Designing a minibinder against an Achromobacter SUKH superfamily protein

How can a small helical protein cover hydrophobic side chains while accommodating the acidic groups beside them? This site on a SUKH superfamily protein from Achromobacter poses that problem, mixing aromatic and aliphatic residues with aspartates and glutamates.

Target sequence: MTSQAQRFLDHLSAHGWTVLRTTPTATPAIAPFEAYGYGAFLATFTELHNADQTRWFLSAADHDGTANSACPWHTLRDISLEAALDDAGRQAVLDFWQQHTPIYMSVAGDYEFLAMERDSGRIVHGIEPEFEDIRVVSPNLGALFEDMIAGRATAAFLA

Starting binder, 74 residues: MTEEERKERLKEIFWLLLKAARMAGDDPEAAELFEELFMAADDDIDEDDLFEALEELAEKAQELVEEIERERAR

A model of the two together, with the target as the first chain:
């Protein structure tokens, strides 16, 4: 993952993204998702966003709440809970965020996220405000990076 | 406005505040807007009062986004 992540960061840098790299001395613990290479990825950067900051990959600091970041990961869940119409809707929100962690967010056009699934490491895409158009877009983080580098469908998230 | 439409608007307001905070970076006004959002989400208040508070936050966030866009255009 680390060398694959560096190739991905090189690609983003070549395409105008702001990439602030961290020389890894420790991998951030983000259980259970670090087992899918996410911990190794988070150890490679402190900032990873497009030029106008409207598309970004969440940093280790975003996940532990120490960044000057607009989105502590709980905030997305909390507003979805508030927006739910009934108990079944609230349970669906709880179930979803118990099974996923966000890895990427965009406010450049549609309000969108990519998230990693707890039990598989699959990458899913969601579009707000509905939350209903969740779909798998990659079997894992490494495949996502290779597809994005190759300019396949998921490269649209890098625009 | 239906209950569904109101609930969808709450999520839109959240995303607008997120956009404002991303564009503003360390701006104290953006930090205040997010603090107000968290306080409103935590309060045990009537849904109509919550919606009014969030619409005021959305207006402030929209103004902040527009101000930043004007400054970046200079």
């Amino acid at each position: 993952m680390t060398s694959q992540a560096q190739r991905f960061l090189d690609h983003l840098s070549a395409h105008g993204w702001t990439v602030l790299r961290t020389t890894p001395t420790a991998t951030p613990a983000i259980a259970p998702f670090e087992a899918y290479g996410y911990g190794a990825f988070l150890a490679t950067f402190t900032e990873l966003h497009n030029a106008d900051q409207t598309r970004w990959f969440l940093s280790a600091a975003d996940h532990d709440g120490t960044a000057n970041s607009a989105c502590p990961w709980h905030t997305l869940r909390d507003i979805s809970l508030e927006a739910a119409l009934d108990d079944a809707g609230r349970q669906a929100v709880l179930d979803f965020w118990q099974q996923h962690t966000p890895i990427y967010m965009s406010v450049a056009g549609d309000y969108e996220f990519l998230a990693m699934e707890r039990d598989s490491g699959r990458i899913v895409h969601g579009i707000e405000p509905e939350f209903e158009d969740i779909r798998v877009v990659s079997p894992n983080l490494g495949a996502l990076f290779e597809d994005m580098i190759a300019g396949r469908a998921t490269a649209a998230f890098l625009a | 406005m239906t209950e569904e439409e109101r609930k969808e608007r709450l999520k839109e307001i959240f995303w607008l505040l997120l956009k404002a905070a991303r564009m503003a970076g360390d701006d104290p006004e953006a930090a205040e807007l997010f603090e107000e959002l968290f306080m409103a989400a935590d309060d045990d208040i009537d849904e109509d009062d919550l919606f009014e508070a969030l619409e005021e936050l959305a207006e402030k966030a929209q103004e902040l986004v527009e101000e930043i866009e004007r400054e970046r255009a200079r």

The binder's first helix supplies most of the starting interface, with help from the second. All structures and binding effects here are model predictions, so experiments might show something different. Each mutant is built from and compared with the baseline, the best design so far. Substitutions are always in the binder, and the residues they touch are the target's.

What follows from leucine in place of Arg22 and histidine in place of Asp26? Arg22, on the first helix, hydrogen-bonds to the backbone of target Gln53 and rests against Gln53 and Trp56, while the loop residue Asp26 grazes Asn68. The mutant is expected to be a much weaker binder, and has no reliable placement on the target. Leucine's side chain cannot make arginine's hydrogen bond, a plausible cause, though the histidine may contribute.

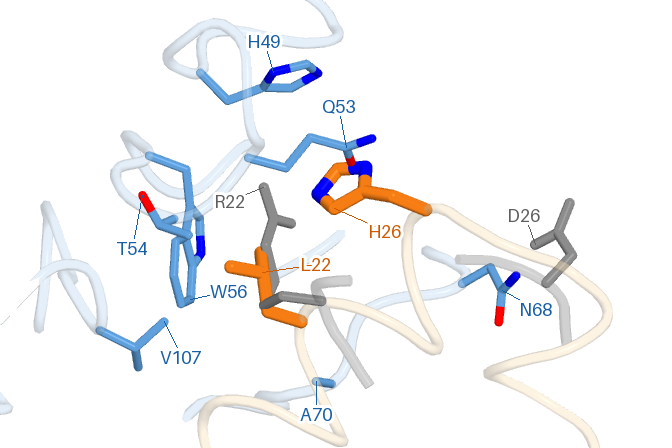
Leucine in place of Arg22 and histidine in place of Asp26, overlaid on the baseline pose near target Gln53, Trp56 and Asn68, with old side chains gray, new ones orange and target residues blue. Dashes in these pictures mark polar contacts in a single prediction; the text follows the consensus of the predictions, so the two can differ.

How does the first helix respond to methionine in place of Glu8 and arginine in place of Leu16? The old residues only brush target Pro129 and Tyr111, respectively. Much weaker binding is expected, with no convincing bound arrangement. Such light contacts do not explain the loss; perhaps Leu16 supports the binder's own fold.

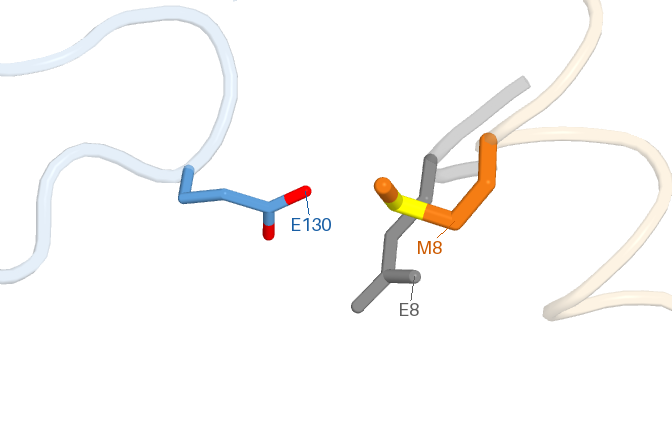
Methionine in place of Glu8, beside target Glu130.

What about methionine in place of Phe38 and glutamine in place of Ala41, on the second helix? Phe38 lies against target Thr75, and Ala41 just reaches Glu82. Predicted binding is about the same, so the baseline stays. Met38 skims Thr75, while Gln41 lightly meets Asp78, Ile79 and Glu82. Either the ring contributes little or the substitutions offset each other.

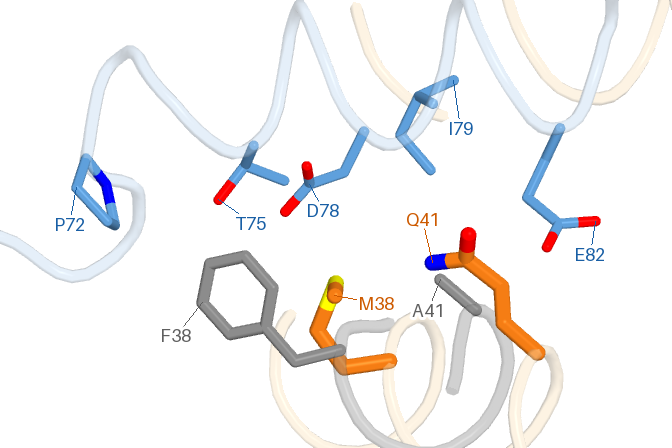
Methionine in place of Phe38 and glutamine in place of Ala41, with target Thr75, Asp78, Ile79 and Glu82.

What is the effect of asparagine in place of Leu16 and tyrosine in place of Phe34? Leu16 grazes target Tyr111, and Phe34, on the second helix, sits against Ala70. This is expected to be a much weaker binder, with an uncertain position on the target. Asparagine is polar and favors helices less than leucine, so it may unsettle the first helix, although tyrosine's added hydroxyl could also matter.

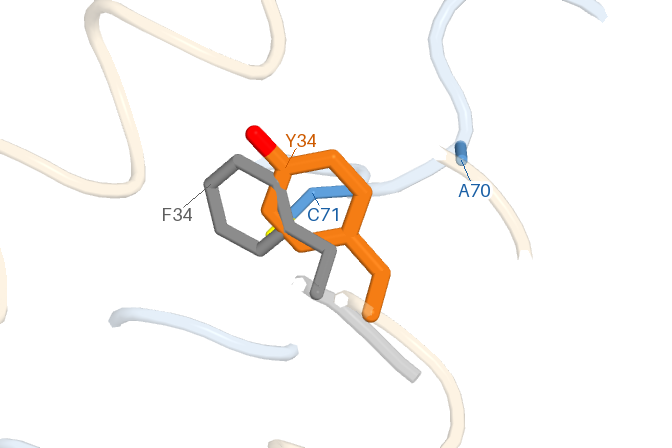
Tyrosine in place of Phe34, near target Ala70 and Cys71.

How does a mutant fare with methionine in place of Leu18 and tyrosine in place of Gly25? Leu18, on the first helix, nestles among target Trp56, Cys71 and Val107; Gly25, in a loop, has no lasting contact. The prediction is a weaker binder, without a dependable pose. Flexible methionine may fit that hydrophobic patch less well than branched leucine, or the loop may need glycine's backbone freedom.

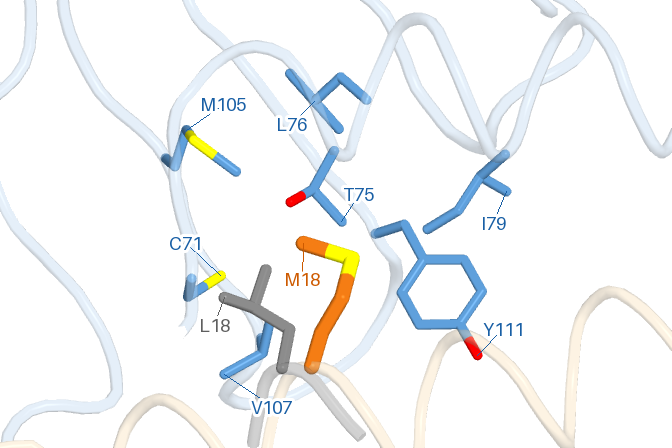
Methionine in place of Leu18, with target Cys71, Met105 and Val107.

What happens with serine in place of Phe14, asparagine in place of Leu16 and tyrosine in place of Arg72? Phe14 covers Thr75, Leu76 and Ile79 on a target helix, Leu16 brushes Tyr111, and Arg72, on the third helix, just reaches Asp52. A much weaker binder is expected, and no clear complex emerges. Small, polar serine probably leaves hydrophobic surface uncovered, but Asn16 also appeared in an earlier loss, so the cause is unresolved.

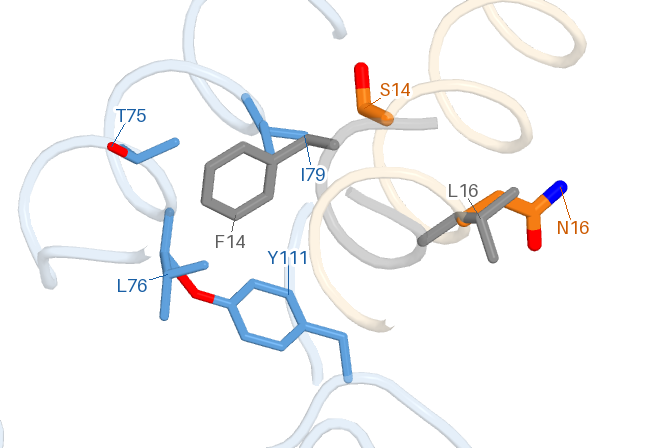
Serine in place of Phe14 and asparagine in place of Leu16, with target Thr75, Leu76, Ile79 and Tyr111.

What comes of asparagine in place of Leu17 and phenylalanine in place of Leu37? Neither leucine, on the first and second helices respectively, touches the target consistently. The mutant is expected to be a stronger binder and becomes the baseline. Phe37 now meets target Ile79, and binder Trp15 gains contact with target Phe131. The larger ring probably extends the hydrophobic interface, though its effect cannot be separated from that of Asn17.

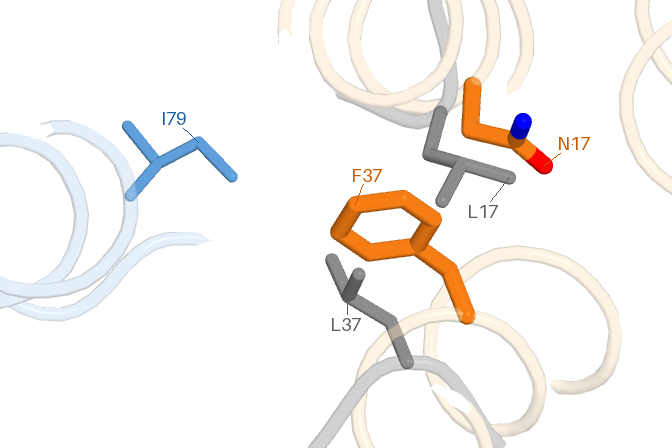
Phenylalanine in place of Leu37 and asparagine in place of Leu17, with target Ile79.

How does binding respond to tyrosine in place of both Leu10 and Leu16, with histidine in place of Phe34? Leu10 rests on target Ile79 and Glu82, Leu16 skims Tyr111, and Phe34 contacts Ala70. It is expected to be weaker. The new residues keep the same partners, and binder Leu18 adds target Ala70, so the contacts leave the decline unexplained.

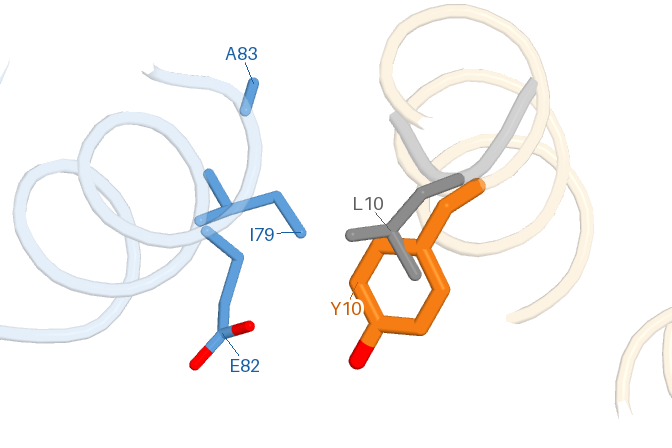
Tyrosine in place of Leu10, beside target Ile79, Glu82 and Ala83.

What results from leucine in place of Lys11, glutamate in place of Met39 and leucine in place of Ala41? In the baseline, Lys11 lies along target Ile79 and Glu128, hydrogen-bonds to Ser80 and forms a salt bridge with Glu128. Met39 has no regular partner, and Ala41 grazes Glu82. A stronger binder is expected, and all three substitutions carry forward. Leu11 settles against Ile79 and Ala83, and Leu41 against Glu82. Binder Leu10 gains target Ala83, while Trp15 loses target Phe131. Nonpolar packing may outweigh the lost polar bonds, which must compete with water, but no substitution is tested alone.

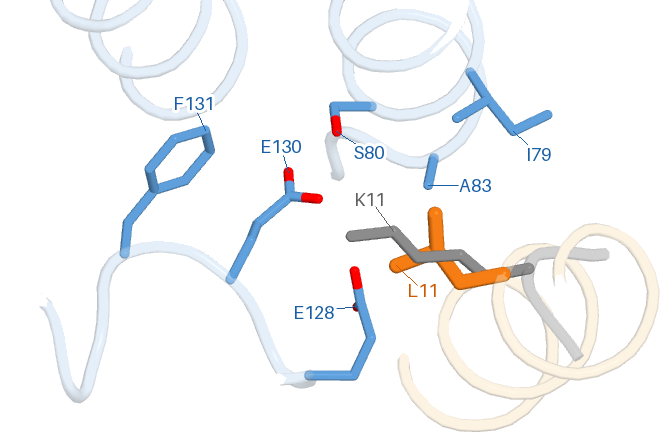
Leucine in place of Lys11, with target Ile79, Ser80, Ala83 and Glu128.

What about arginine in place of Leu16 and lysine in place of Arg22? Leu16 lightly meets target Tyr111, while Arg22 contacts Trp56 and Gln53, hydrogen-bonding to the latter's backbone. This mutant is expected to bind much more weakly. Arg16 still brushes Tyr111, but Lys22 keeps only Trp56. Binder Phe34 gains target Thr75, and Arg72 loses a salt bridge to target Asp52. Positive charge alone may not replace arginine's flat, hydrogen-bonding guanidinium group, though Arg16 is also suspect.

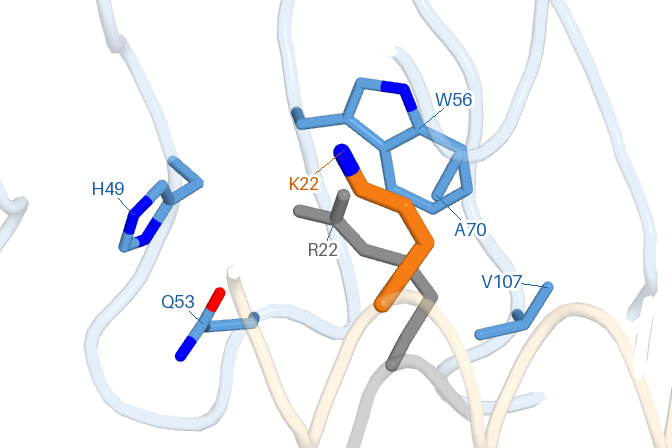
Lysine in place of Arg22, near target Gln53 and Trp56.

Where do phenylalanine in place of Leu11, lysine in place of Leu16 and serine in place of Lys19 lead? Leu11 contacts target Ile79 and Ala83, Leu16 grazes Tyr111, and Lys19 leans on Val107. The expected result is a much weaker binder. Phe11 adds Glu130, Lys16 still grazes Tyr111, and Ser19 only skims Val107 and Tyr111. Binder Arg6 and Phe34 gain contacts with target Glu82 and Ala70, but Lys7, Met23 and Arg72 lose their packing against target Leu85, Thr54 and Asp52, respectively. Charge at position 16 or poorer cover of Val107 could be responsible.

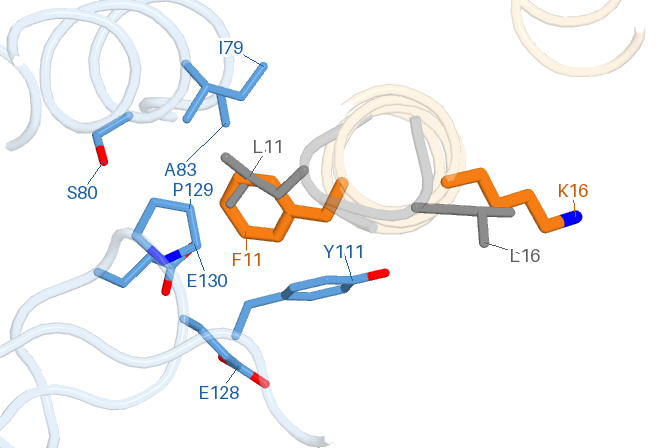
Phenylalanine in place of Leu11 and lysine in place of Leu16, with target Ile79, Ala83, Tyr111 and Glu130.

What happens with leucine in place of Ala21 and isoleucine in place of Leu57? These positions, on the first and third helices, have no persistent target contact. Binding is expected to be stronger, making this the baseline. Leu21 just reaches target Ala70, Ile57 still has no partner, and binder Lys7 gains a salt bridge to target Glu130. The first helix may sit more favorably, though either substitution could account for that.

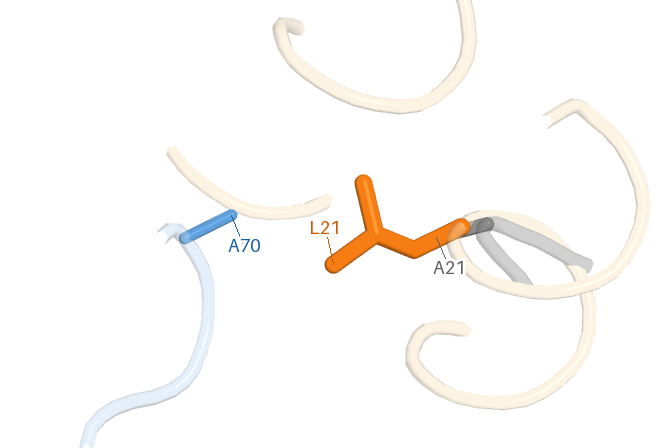
Leucine in place of Ala21, beside target Ala70.

How does the design fare with alanine in place of Glu3, glutamate in place of Leu18 and isoleucine in place of Phe38? Glu3 brushes target Leu85, Leu18 sits among Trp56, Cys71 and Val107, and Phe38 now only grazes Thr75. It is expected to be a much weaker binder. Glu18 retains Trp56 alone, while Ala3 skims Leu85 and Ile38 skims Thr75 and Ile79. The likeliest cost is placing a carboxylate against a hydrophobic patch.

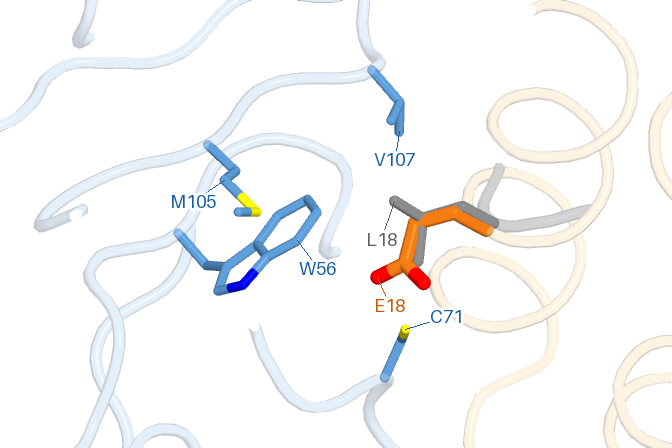
Glutamate in place of Leu18, with target Trp56, Cys71, Met105 and Val107.

What follows from lysine in place of Glu3 and aspartate in place of Glu66? Glu3 lightly touches target Leu85, and Glu66, on the third helix, has no lasting contact. The pair is expected to give a stronger binder and joins the baseline. Lys3 still grazes Leu85, and Asp66 gains no partner. Binder Leu11 picks up target Glu130, while Leu10 loses target Glu82. The contacts explain little, but the charge reversal may suit this acidic surface at a distance.

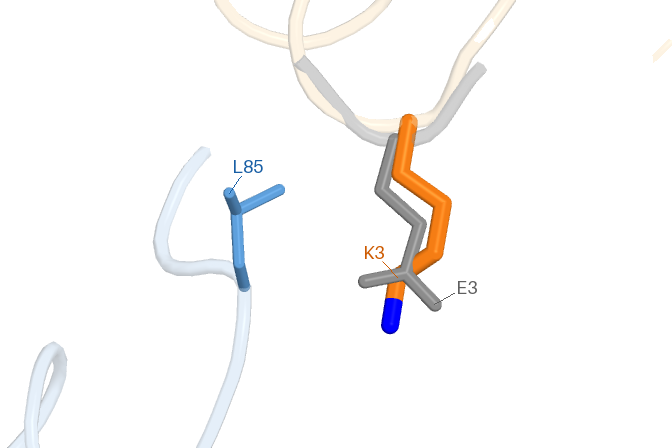
Lysine in place of Glu3, near target Leu85.

What is the effect of tryptophan in place of Leu18 and tyrosine in place of Arg22? Both old residues rest on target Trp56, with Leu18 also meeting Cys71 and Val107, and Arg22 bonding to the Gln53 backbone. Much weaker binding is predicted, and the mutant cannot be placed reliably. The rings may crowd this region, and tyrosine is unlikely to reproduce arginine's hydrogen-bond geometry.

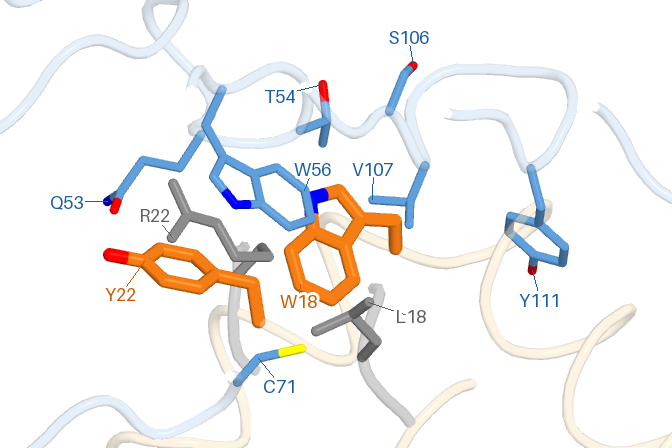
Tryptophan in place of Leu18 and tyrosine in place of Arg22, overlaid on the baseline pose near target Gln53, Trp56, Cys71 and Val107.

What comes of isoleucine in place of Leu16, tyrosine in place of Phe38 and valine in place of Arg72? Leu16 and Phe38 brush target Tyr111 and Thr75, respectively, and Arg72 lies against Asp52. The expectation is a weaker binder. Tyr38 still brushes Thr75, but Ile16 and Val72 lack stable contacts. Binder Arg6 and Leu10 engage target Glu82, whereas Leu11 loses target Glu130, Phe14 loses target Leu76, and Trp15 loses its hydrogen bond to target Glu128. These scattered changes suggest a less favorable seating of the first helix.

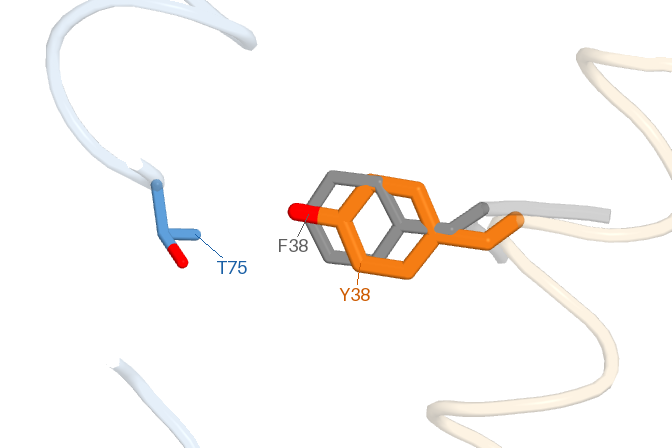
Tyrosine in place of Phe38, beside target Thr75.

How does binding respond to phenylalanine in place of Leu18, isoleucine in place of Lys19 and tyrosine in place of Leu41? Leu18 contacts target Trp56, Cys71 and Val107, Lys19 shares Val107, and Leu41 rests on Glu82. This mutant is expected to be a much weaker binder, with no trustworthy bound structure. An aromatic ring may again be too bulky at position 18, although the other substitutions could contribute.

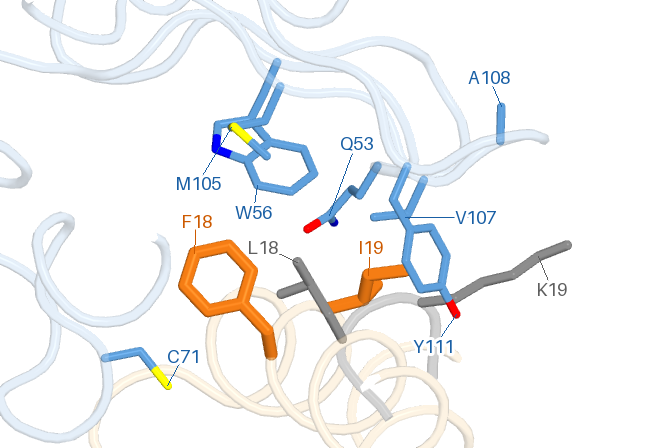
Phenylalanine in place of Leu18 and isoleucine in place of Lys19, with target Trp56, Cys71, Val107 and Tyr111.

The best design overall is the baseline that acquired Lys3 and Asp66, retaining Leu11, Asn17, Leu21, Phe37, Glu39, Leu41 and Ile57 from earlier mutants. Its interface is modelled with confidence, and it is expected to be a much stronger binder than the starting design.

Final sequence: MTKEERKERLLEIFWLNLKALRMAGDDPEAAELFEEFFEALDDDIDEDDLFEALEEIAEKAQELVDEIERERAR

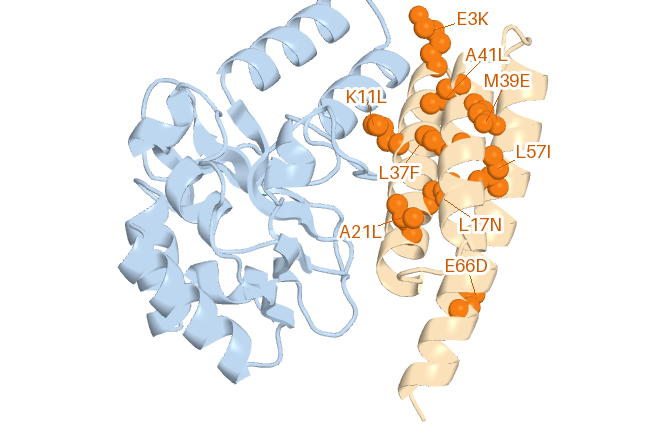
The final complex, with the target pale blue, the binder pale orange and side chains that differ from the start as orange spheres.

The predictions favor an interface carried by the binder's first helix. Aromatic Phe14 covers target Thr75, Leu76 and Ile79, while Trp15, never substituted here, spans target Leu76, Met105, Val107 and Tyr111 and hydrogen-bonds to Glu128. Leucine appears to suit position 18, lysine's long chain position 19, and arginine position 22, where it reaches the backbone of target Gln53.

Around that core, the favored designs put hydrophobic Leu11, Phe37 and Leu41 against the target helix bearing Ile79, Glu82 and Ala83. They also carry positive charge early in the first helix, where Lys7 pairs with target Glu130. The predictions argue against charge or aromatic bulk at position 18, a small polar residue at 14, and replacing Arg22. They also favor keeping Leu16 despite its light contact: every mutant that changes it is expected to bind more weakly, especially those with asparagine or a positive charge there. Because the substitutions always come in groups, each of these preferences remains an inference.